# Reading a Nanobody Interface on a Cyanobacterial Glutathione S-Transferase

## The site and the starting binder

Let us begin with one residue of the target: a phenylalanine, exposed on a helix and touched by more of the binder than almost any other. The target is a glutathione S-transferase family protein from Cyanophyceae, and the sequence shown may be one domain of it. The binder is a nanobody, a single antibody domain with three variable loops, CDR1 to CDR3.

Target sequence: MNQWVLFANATLGLGLFLEDRRDREMPRLLTPLNDILSEQPFLTGSELTVADVAVASYLYFAKLLLPIDFSDYPAVESYLERLSQRPAFRKTLGQR

Starting binder sequence: QVQLVETGGGLVQAGGSLRLSCAASGSTSNIDLVGWFRQAPGKEREFVATIVWSDGTAYYADSVKGRFTISRDNGKNMVYLQMHSLKPEDTAIYYCAALEIVLDDDPYFGVYWGQGTQVTVSS

Backbone model:
Amino acid sequence: MNQWVLFANATLGLGLFLEDRRDREMPRLLTPLNDILSEQPFLTGSELTVADVAVASYLYFAKLLLPIDFSDYPAVESYLERLSQRPAFRKTLGQR
Amino acid sequence: QVQLVETGGGLVQAGGSLRLSCAASGSTSNIDLVGWFRQAPGKEREFVATIVWSDGTAYYADSVKGRFTISRDNGKNMVYLQMHSLKPEDTAIYYCAALEIVLDDDPYFGVYWGQGTQVTVSS
């Protein structure tokens, strides 16, 4: 079980879901992610891990369902684009 | 694959109540959360409420807090949005969406949403 990853995902999700908090929370949550992803392809290094699935799933969910963009966080955008092009993710993409 | 179908929308007077249902079918064992979102004419889609599948923890947008309740029937793969004290500004198409997360040897995630149900609140 990965309780730390789940806690981080809940905090990240709530920061993006709540429109009235998004402007304050988005830089606080996404700047550290963007910094990491500027230097490596995945959150823990060169390989995809469950951390990436947990974090990317909430980012992708929010991006698809809410009128947000990550233009101020280009490494996060590149990251989500890379994940969306993997063969395994083609099986996980539902109705977009 | 997960399929979601919303029902329960309709026309209601201000101050009234409605209950929306989201029926999930297909491979539902790995759903992490289900949420309700809405989009009014000429406005962007906004978050309404979400429920964490494993423990039933619910979160709400401030605009609906105290008036709406999200709940889940684990045995029927149903998620409900009970809406009370409805206002004309609640008029929108309401969508349910599900986040599937698998953290085993072949990890992946998926996002699914339904086609929506119309809620119209007249003054």

Residues are numbered sequentially along each chain, so the binder's numbers follow no antibody scheme. Structures and outcomes here are all computed by a structure prediction model, not measured, and real binding may differ.

The phenylalanine is target Phe61. Around it lie Tyr58, Leu64 and Leu65, with Val50 and Val53 to one side and Phe89 and Thr92 on another helix. In the starting model, binder Leu33, Phe37, Ala97, Leu99 and Val111 all pack on Phe61, while binder Phe109 fills a pocket lined by target Val53, Ala56, Ser57, Tyr60 and Phe89. The site is mostly greasy, with a few polar groups at its edges.

Each design below is compared with the parent, the best binder so far. A design replaces the parent only if it is predicted to bind better.

## CDR3 over Phe61 and the aromatic pocket

True or false: changing alanine 98 to leucine and valine 111 to isoleucine, both in CDR3, would cost the binder some of its binding to the target?

Result: False; the model predicts a plain gain, and both substitutions carry forward. Leu98 still only grazes target Phe61, as Ala98 did. Ile111 keeps Phe61, trades Leu64 for Tyr60, and pairs backbone to backbone with Arg90 and Thr92 instead of Gly94. The larger nonpolar side chains probably suit this greasy surface, though the two effects cannot be separated.

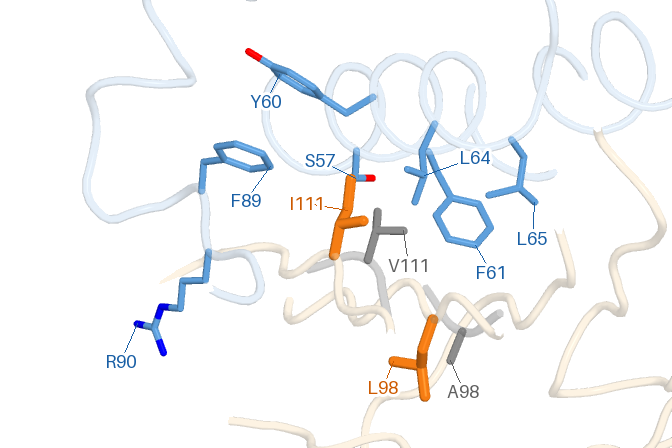
Valine 111 to isoleucine and alanine 98 to leucine, near target Tyr60, Phe61 and Leu64, with the old side chains gray, the new ones orange and the target's residues blue. Dashes in these pictures mark polar contacts in a single prediction; the description keeps to bonds found in a majority of the models.

Assuming a variant with leucine 98 to isoleucine and phenylalanine 109 to isoleucine were built, both in CDR3, would it beat the parent?

Result: Probably not; it is predicted to fall far short, and the parent stays. Phe109 had filled the pocket between Val53 and Phe89, while Leu98 touched Phe61 lightly. The model finds no reliable placement for the new complex, so its contacts cannot be read. Losing the aromatic ring at 109 may be part of the trouble.

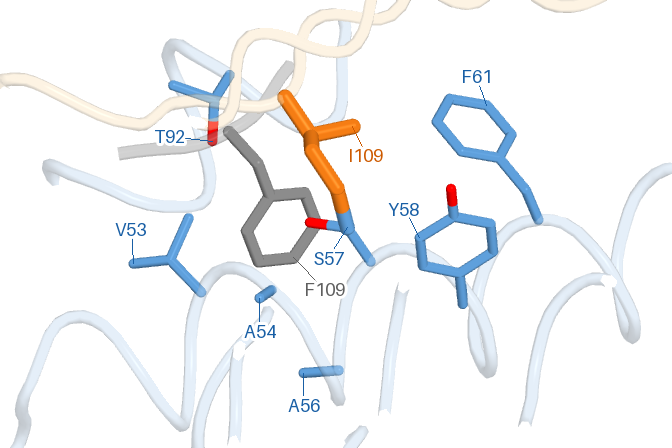
Phenylalanine 109 to isoleucine, drawn with target Val53, Ala56, Ser57 and Thr92.

Does changing glycine 35 to valine, in CDR1, and alanine 97 to tryptophan, in CDR3, make this a weaker binder?

Result: Yes, much weaker by prediction, so the parent is unchanged. Yet the contacts grow: Trp97 reaches target Leu64 and Leu65 as well as Phe61, and Val35 now packs on Phe61. The whole binder also shifts, and Asp32 no longer packs on Tyr58. The added bulk is perhaps more than this close-packed spot can absorb.

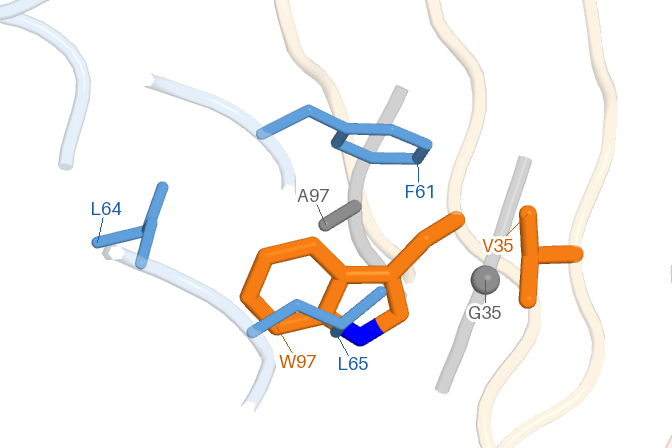
Alanine 97 to tryptophan and glycine 35 to valine, beside target Phe61, Leu64 and Leu65.

## From the Tyr58 corner to the far end of CDR3

True or false: leucine 33 to glutamate, in CDR1, and tyrosine 108 to aspartate, in CDR3, would cost the binder some of its binding?

Result: True; a plain loss is predicted, and the parent stays. Glu33 gains a hydrogen bond to target Tyr58 but gives up Phe61, and Asp108 keeps Ala88 while losing Arg90. The binder shifts as well. A likely cost is placing charge where nonpolar or aromatic side chains had been.

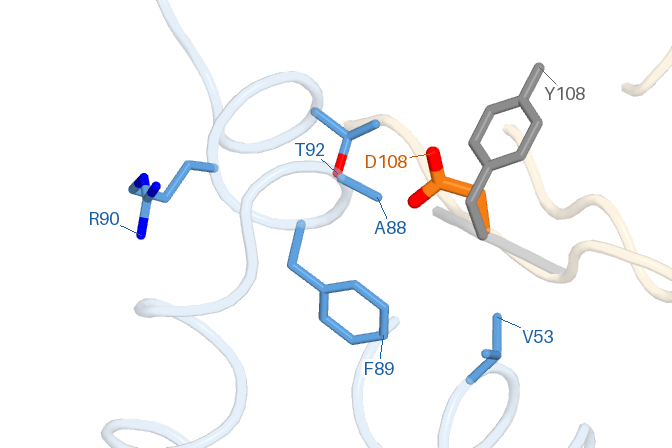
Tyrosine 108 to aspartate, near target Ala88, Arg90 and Thr92.

Suppose leucine 103 became valine and tyrosine 112 became asparagine, both in CDR3: would this variant outdo the parent?

Result: Probably not; the predicted loss is large, and the parent is kept. Leu103 had packed on target Val5, Val50 and Val53, whereas Tyr112 made only slight contact with Arg90 and Thr92. The new complex cannot be placed with confidence. Valine's shorter side chain may fill the valine patch less well, but the asparagine could equally matter.

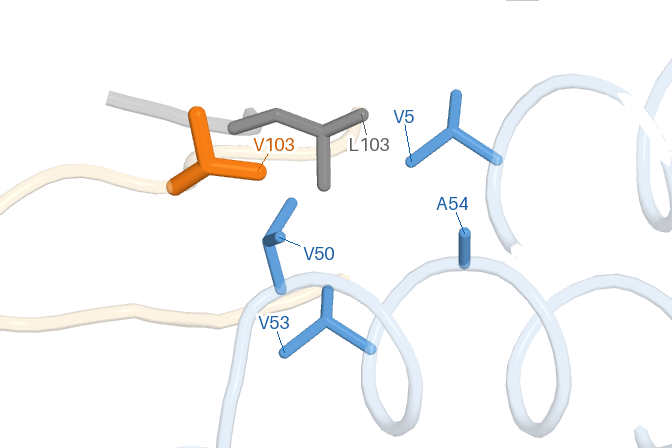
Leucine 103 to valine, facing target Val5, Val50, Val53 and Ala54.

Do tyrosine 108 to phenylalanine and phenylalanine 109 to tyrosine, a swap of neighbours in CDR3, weaken the binder?

Result: Yes, considerably, according to the model; the parent stands. Tyr109 keeps Ala56, Ser57, Tyr60 and Phe89 but loses Val53, and Phe108 keeps Ala88 but loses Arg90. One plausible reason is that tyrosine brings a polar hydroxyl into a mostly nonpolar pocket.

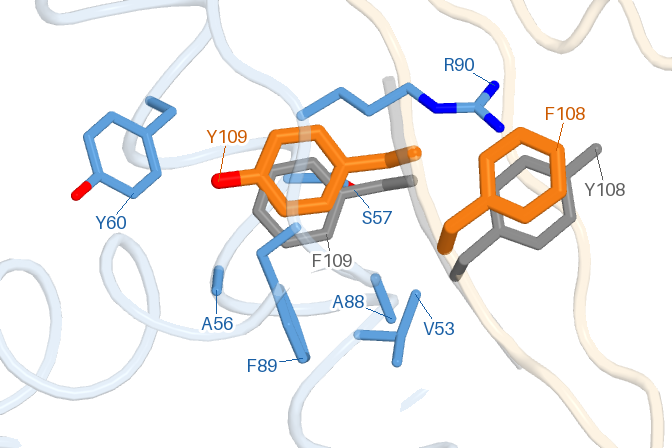
Phenylalanine 109 to tyrosine and tyrosine 108 to phenylalanine, with target Val53, Tyr60, Ala88, Phe89 and Arg90.

True or false: leucine 99 to phenylalanine and tyrosine 112 to aspartate, both in CDR3, would cost binding?

Result: True, and the predicted cost is large; the parent does not change. Leu99 had packed on target Ser57, Tyr58 and Phe61, with Tyr112 only brushing Arg90 and Thr92. No dependable arrangement emerges for the variant, so the contacts cannot show which substitution does the harm.

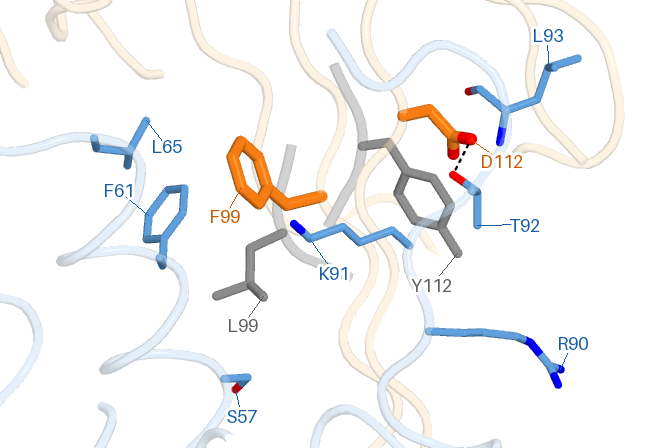
Leucine 99 to phenylalanine and tyrosine 112 to aspartate, near target Ser57, Phe61, Arg90 and Thr92.

If leucine 33 in CDR1 and tyrosine 59 in CDR2 both became phenylalanine, would the result beat the parent?

Result: Probably not; it is expected to be far weaker, and the parent remains. Phe33 keeps target Phe61 but loses Tyr58, and neighbouring Asp32 loses its hydrogen bond to Tyr58. Phe59 has no steady contact, where Tyr59 had packed on Leu14, Phe17 and Leu18. At 59, the missing polar group may matter.

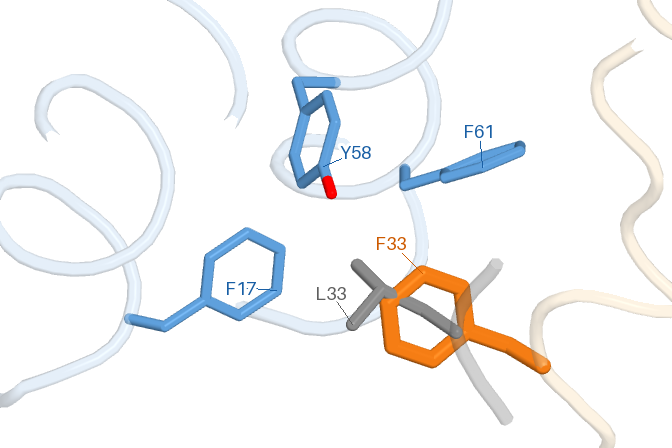
Leucine 33 to phenylalanine, beside target Phe17, Tyr58 and Phe61.

## Across the site, from Leu14 to Thr92

Does changing tyrosine 59 to histidine, in CDR2, and isoleucine 101 to leucine, in CDR3, make this a weaker binder?

Result: No, a plainly stronger one by prediction, and both substitutions join the parent. His59 keeps target Leu14 but drops Phe17 and Leu18. Leu101 leaves Ser57 and Tyr58 for Val53, and framework Phe37 now packs on Phe61, Leu65 and Leu66. Leucine's match with nonpolar Val53 may help, though the pair was tested only together.

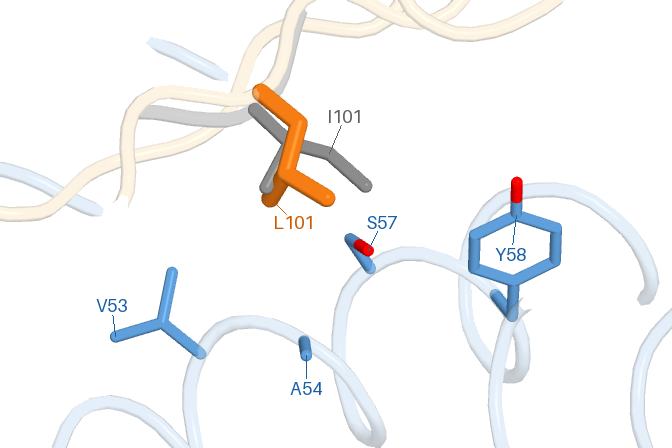
Isoleucine 101 to leucine, with target Val53, Ala54, Ser57 and Tyr58.

True or false: proline 107 to leucine and isoleucine 111 to methionine, both in CDR3, would cost the new parent some of its binding?

Result: True; a large loss is predicted, so the parent holds. Leu107 exchanges target Val50 for Leu48 while keeping Val53. Met111 gains Leu65 but loses Tyr60 and the backbone pairing with Thr92. Framework Arg45 also loses its hydrogen bond to the backbone of Leu64. The missing backbone pairing is a reasonable suspect.

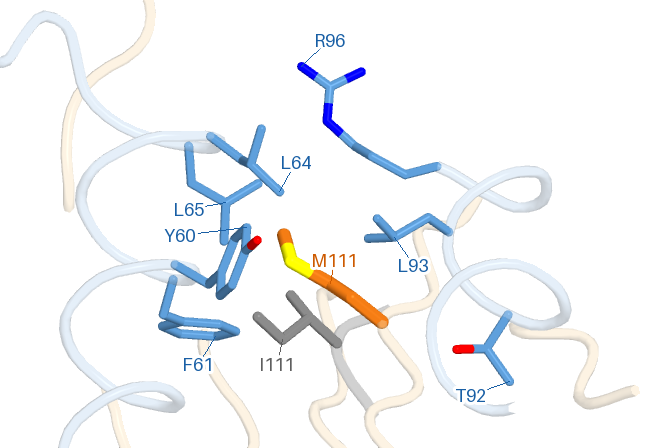
Isoleucine 111 to methionine, near target Tyr60, Phe61, Leu64, Leu65 and Thr92.

Imagine leucine 99 and tyrosine 108, both in CDR3, each replaced by valine: would the variant surpass the parent?

Result: Probably not; it is predicted to do far worse, and the parent is retained. Leu99 had covered target Ser57, Tyr58 and Phe61, and Tyr108 had packed on Thr92. The variant's position is too uncertain to interpret. Both replacements are smaller, which may leave the surface less well covered.

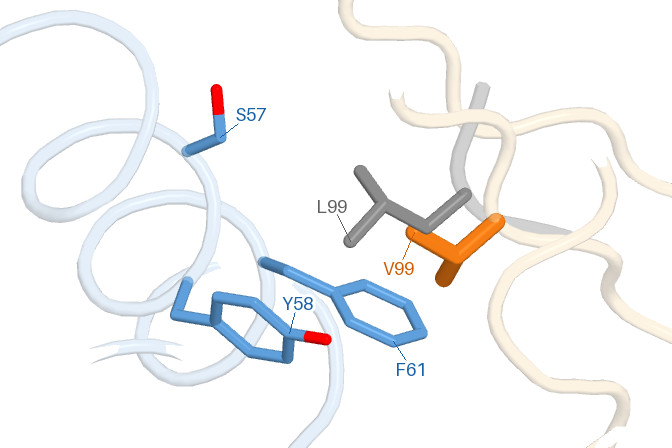
Leucine 99 to valine, facing target Ser57, Tyr58 and Phe61.

Do aspartate 32 to lysine, in CDR1, and glycine 110 to valine, in CDR3, weaken the binder?

Result: Yes, by a wide margin in the prediction; the parent is untouched. Asp32 had hydrogen-bonded to target Tyr58, and Gly110 had just touched Thr92. The model offers no trustworthy pose for the pair. Reversing the charge at 32 may forfeit the Tyr58 bond, but the bulk added at 110 is an equal suspect.

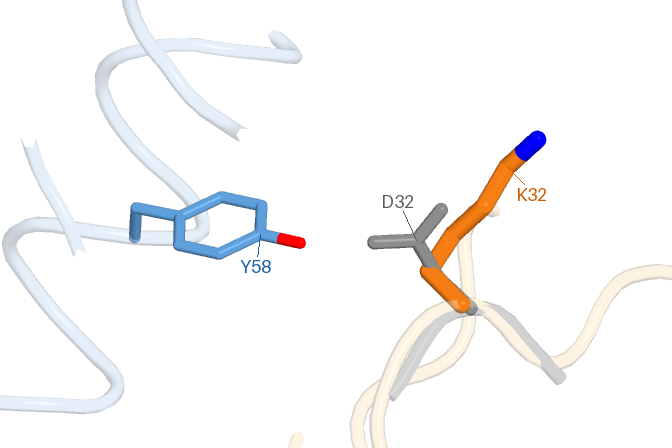
Aspartate 32 to lysine, laid onto the earlier design's pose, with target Tyr58.

True or false: leucine 98 to methionine and phenylalanine 109 to tryptophan, both in CDR3, would cost binding?

Result: True, with a large predicted loss, and the parent stays. Met98 grazes target Phe61 just as Leu98 did. Trp109 gains Val53 but loses Ala56 and Leu93, and its backbone bonds to Ala88 and Arg90 instead of Thr92. Tryptophan may simply be too large for this pocket.

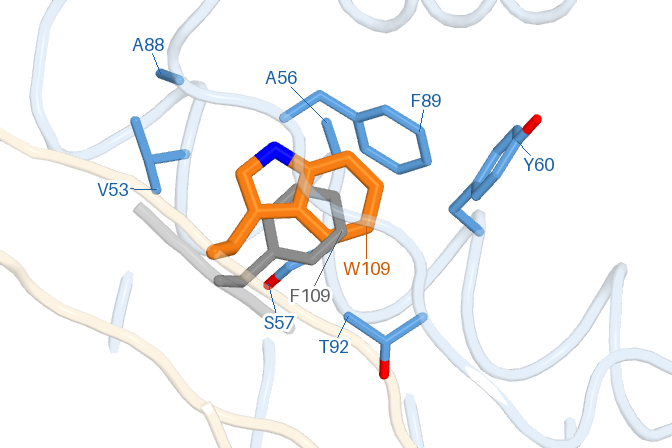
Phenylalanine 109 to tryptophan, with target Val53, Ala56, Tyr60, Phe89 and Thr92.

## Phe61, the valine patch and Thr92

Would a variant with alanine 97 to glutamate and leucine 98 to isoleucine, neighbours in CDR3, be expected to beat the parent?

Result: Probably not; the model puts it far behind, and the parent is kept. Ala97 had packed on target Phe61 and Leu65, with Leu98 lightly against Phe61. The new complex has no well-defined placement. A charged glutamate facing two nonpolar residues is a likely burden.

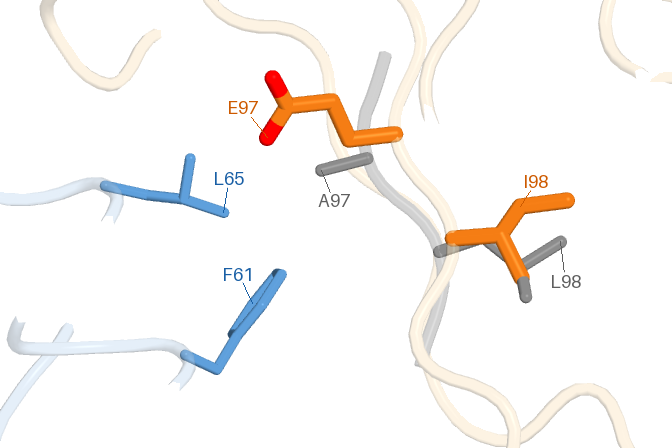
Alanine 97 to glutamate and leucine 98 to isoleucine, beside target Phe61 and Leu65.

Does changing alanine 97 to phenylalanine and leucine 103 to isoleucine, both in CDR3, make the binder weaker?

Result: Yes, far weaker by prediction, and the parent persists. Phe97 keeps target Phe61 but loses Leu65. Ile103 holds only Val50, where Leu103 also reached Val5, Val53 and Ala54. Leu33 and Phe37 both lose Phe61. The extra bulk at 97 may be disturbing its neighbours.

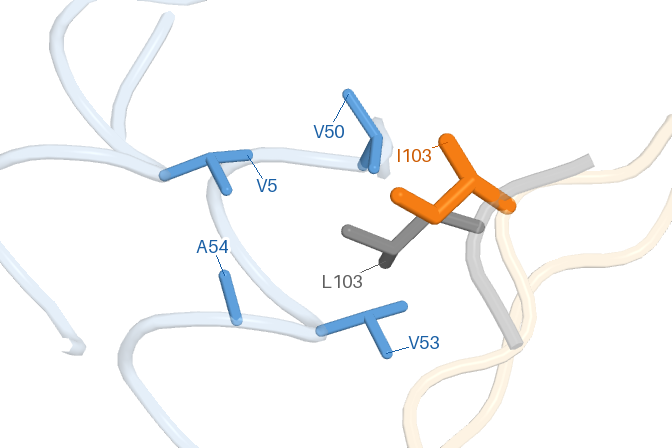
Leucine 103 to isoleucine, facing target Val5, Val50, Val53 and Ala54.

True or false: leucine 98 to tyrosine and tyrosine 108 to lysine, both in CDR3, would cost the binder some of its binding?

Result: True; the expected loss is large, and the parent remains. Leu98 had brushed target Phe61, and Tyr108 had packed on Thr92. The variant cannot be positioned reliably, so the contacts do not explain the loss. Lysine does replace an aromatic ring with a charged chain.

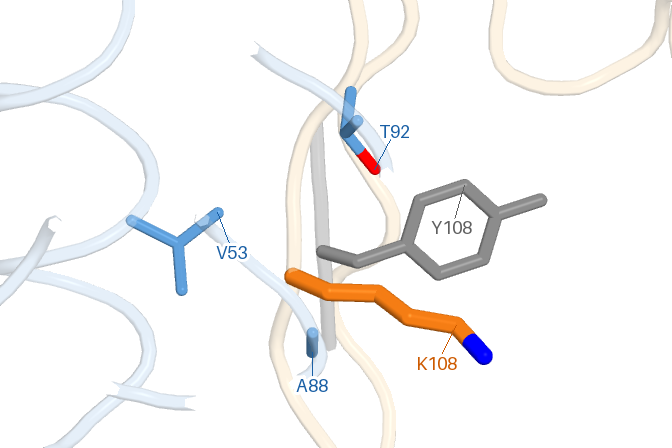
Tyrosine 108 to lysine, near target Val53, Ala88 and Thr92.

Take leucine 99 to histidine and isoleucine 111 to leucine, again in CDR3: would this design overtake the parent?

Result: Probably not; it is predicted to be plainly weaker, and the parent stays. His99 keeps target Ser57, Tyr58 and Phe61 and even adds a hydrogen bond to Ser57. Leu111, however, loses Leu64 and the backbone pairing with Thr92. That lost pairing may outweigh the new bond.

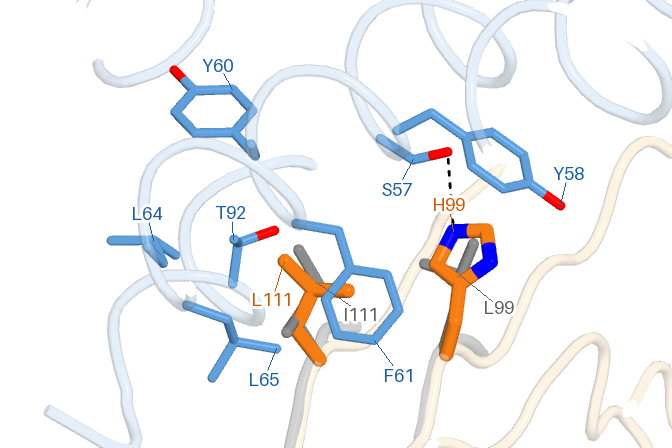
Isoleucine 111 to leucine and leucine 99 to histidine, with target Ser57, Tyr58, Phe61, Leu64 and Thr92.

Do histidine 59 back to tyrosine, in CDR2, and leucine 103 to phenylalanine, in CDR3, weaken the binder?

Result: Yes, a plain weakening is predicted, and the parent is unchanged. Tyr59 packs on target Leu14, as His59 did. Phe103 keeps Val50, Val53 and Ala54 but loses Val5. Phenylalanine's rigid ring may fit the valine patch less well than leucine.

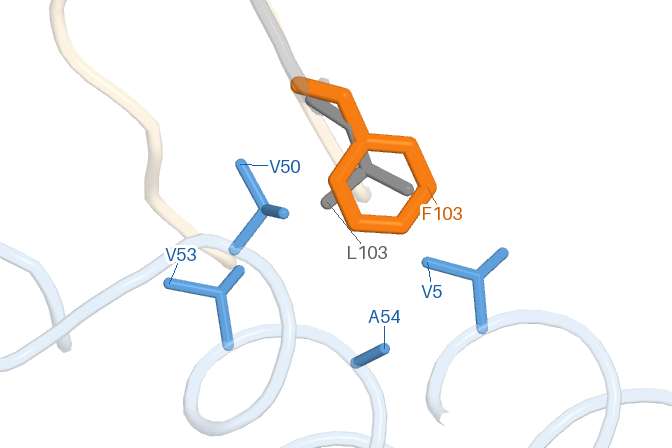
Leucine 103 to phenylalanine, beside target Val5, Val50, Val53 and Ala54.

True or false: phenylalanine 109 to isoleucine and glycine 110 to valine, both in CDR3, would cost binding?

Result: True; the predicted loss is large, and the parent stands. Phe109 had packed on target Ala56, Ser57, Tyr60, Phe89 and Leu93, with its backbone bonded to Thr92. No credible pose is found for the variant. Losing the ring may again hurt, though Val110 adds bulk beside it.

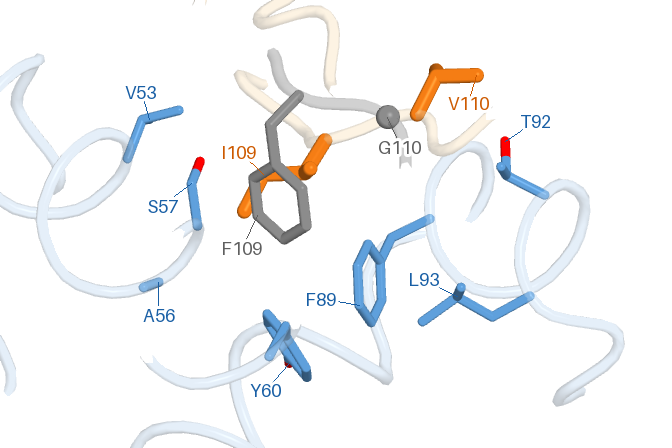
Phenylalanine 109 to isoleucine and glycine 110 to valine, near target Ala56, Tyr60, Phe89 and Thr92.

The best design overall is therefore the parent that carries leucine 98, isoleucine 111, histidine 59 and leucine 101. It is predicted to bind far better than the starting binder, and its modelled interface is moderately confident.

Final binder sequence: QVQLVETGGGLVQAGGSLRLSCAASGSTSNIDLVGWFRQAPGKEREFVATIVWSDGTAHYADSVKGRFTISRDNGKNMVYLQMHSLKPEDTAIYYCALLELVLDDDPYFGIYWGQGTQVTVSS

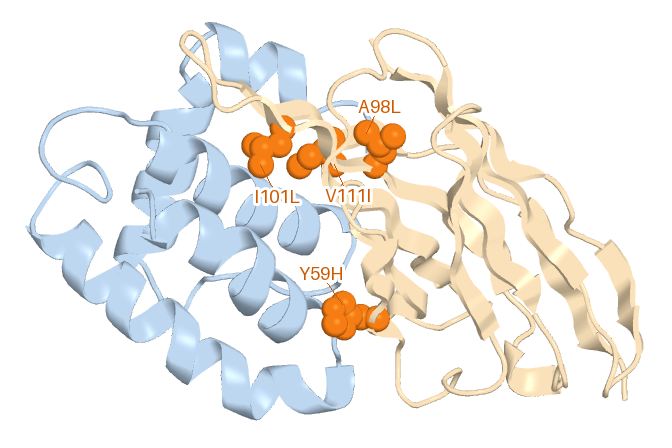
The whole final complex, with the target pale blue, the binder pale orange and the side chains that differ from the start as orange spheres.

## What this target wants from a binder

The predictions favor a nonpolar CDR3 laid across target Phe61, with a few well-placed polar contacts around it. Because every design changed two residues, the lessons for single positions remain tentative.

Position 109 favors phenylalanine in the pocket lined by Ala56, Tyr60 and Phe89: isoleucine, tyrosine and tryptophan all come with large losses, isoleucine with two different partners. Position 103 favors leucine against Val5, Val50 and Val53, since valine, isoleucine and phenylalanine all appear in weaker designs. Leucine also looks best at 99, over Ser57, Tyr58 and Phe61, and at 33, close to Phe61.

At 111, isoleucine combines nonpolar packing with backbone pairing to Thr92, and both methionine and leucine lose that pairing. At 97, small alanine is favored beside Phe61 and Leu65; tryptophan, phenylalanine and glutamate all fare badly. Leucine at 98 and 101 belongs to the improved designs, and tyrosine at 108 outlasts every replacement tried.

Toward the edges, aspartate 32 offers a hydrogen bond to Tyr58, and histidine 59 sits against Leu14. Things to avoid are charge facing Phe61, added bulk at 97 and, more tentatively, any side chain at glycine 110. One question stays open: binder Glu46 and Asp62 lie near target Glu19 and Asp20, like charges that no design here has tested.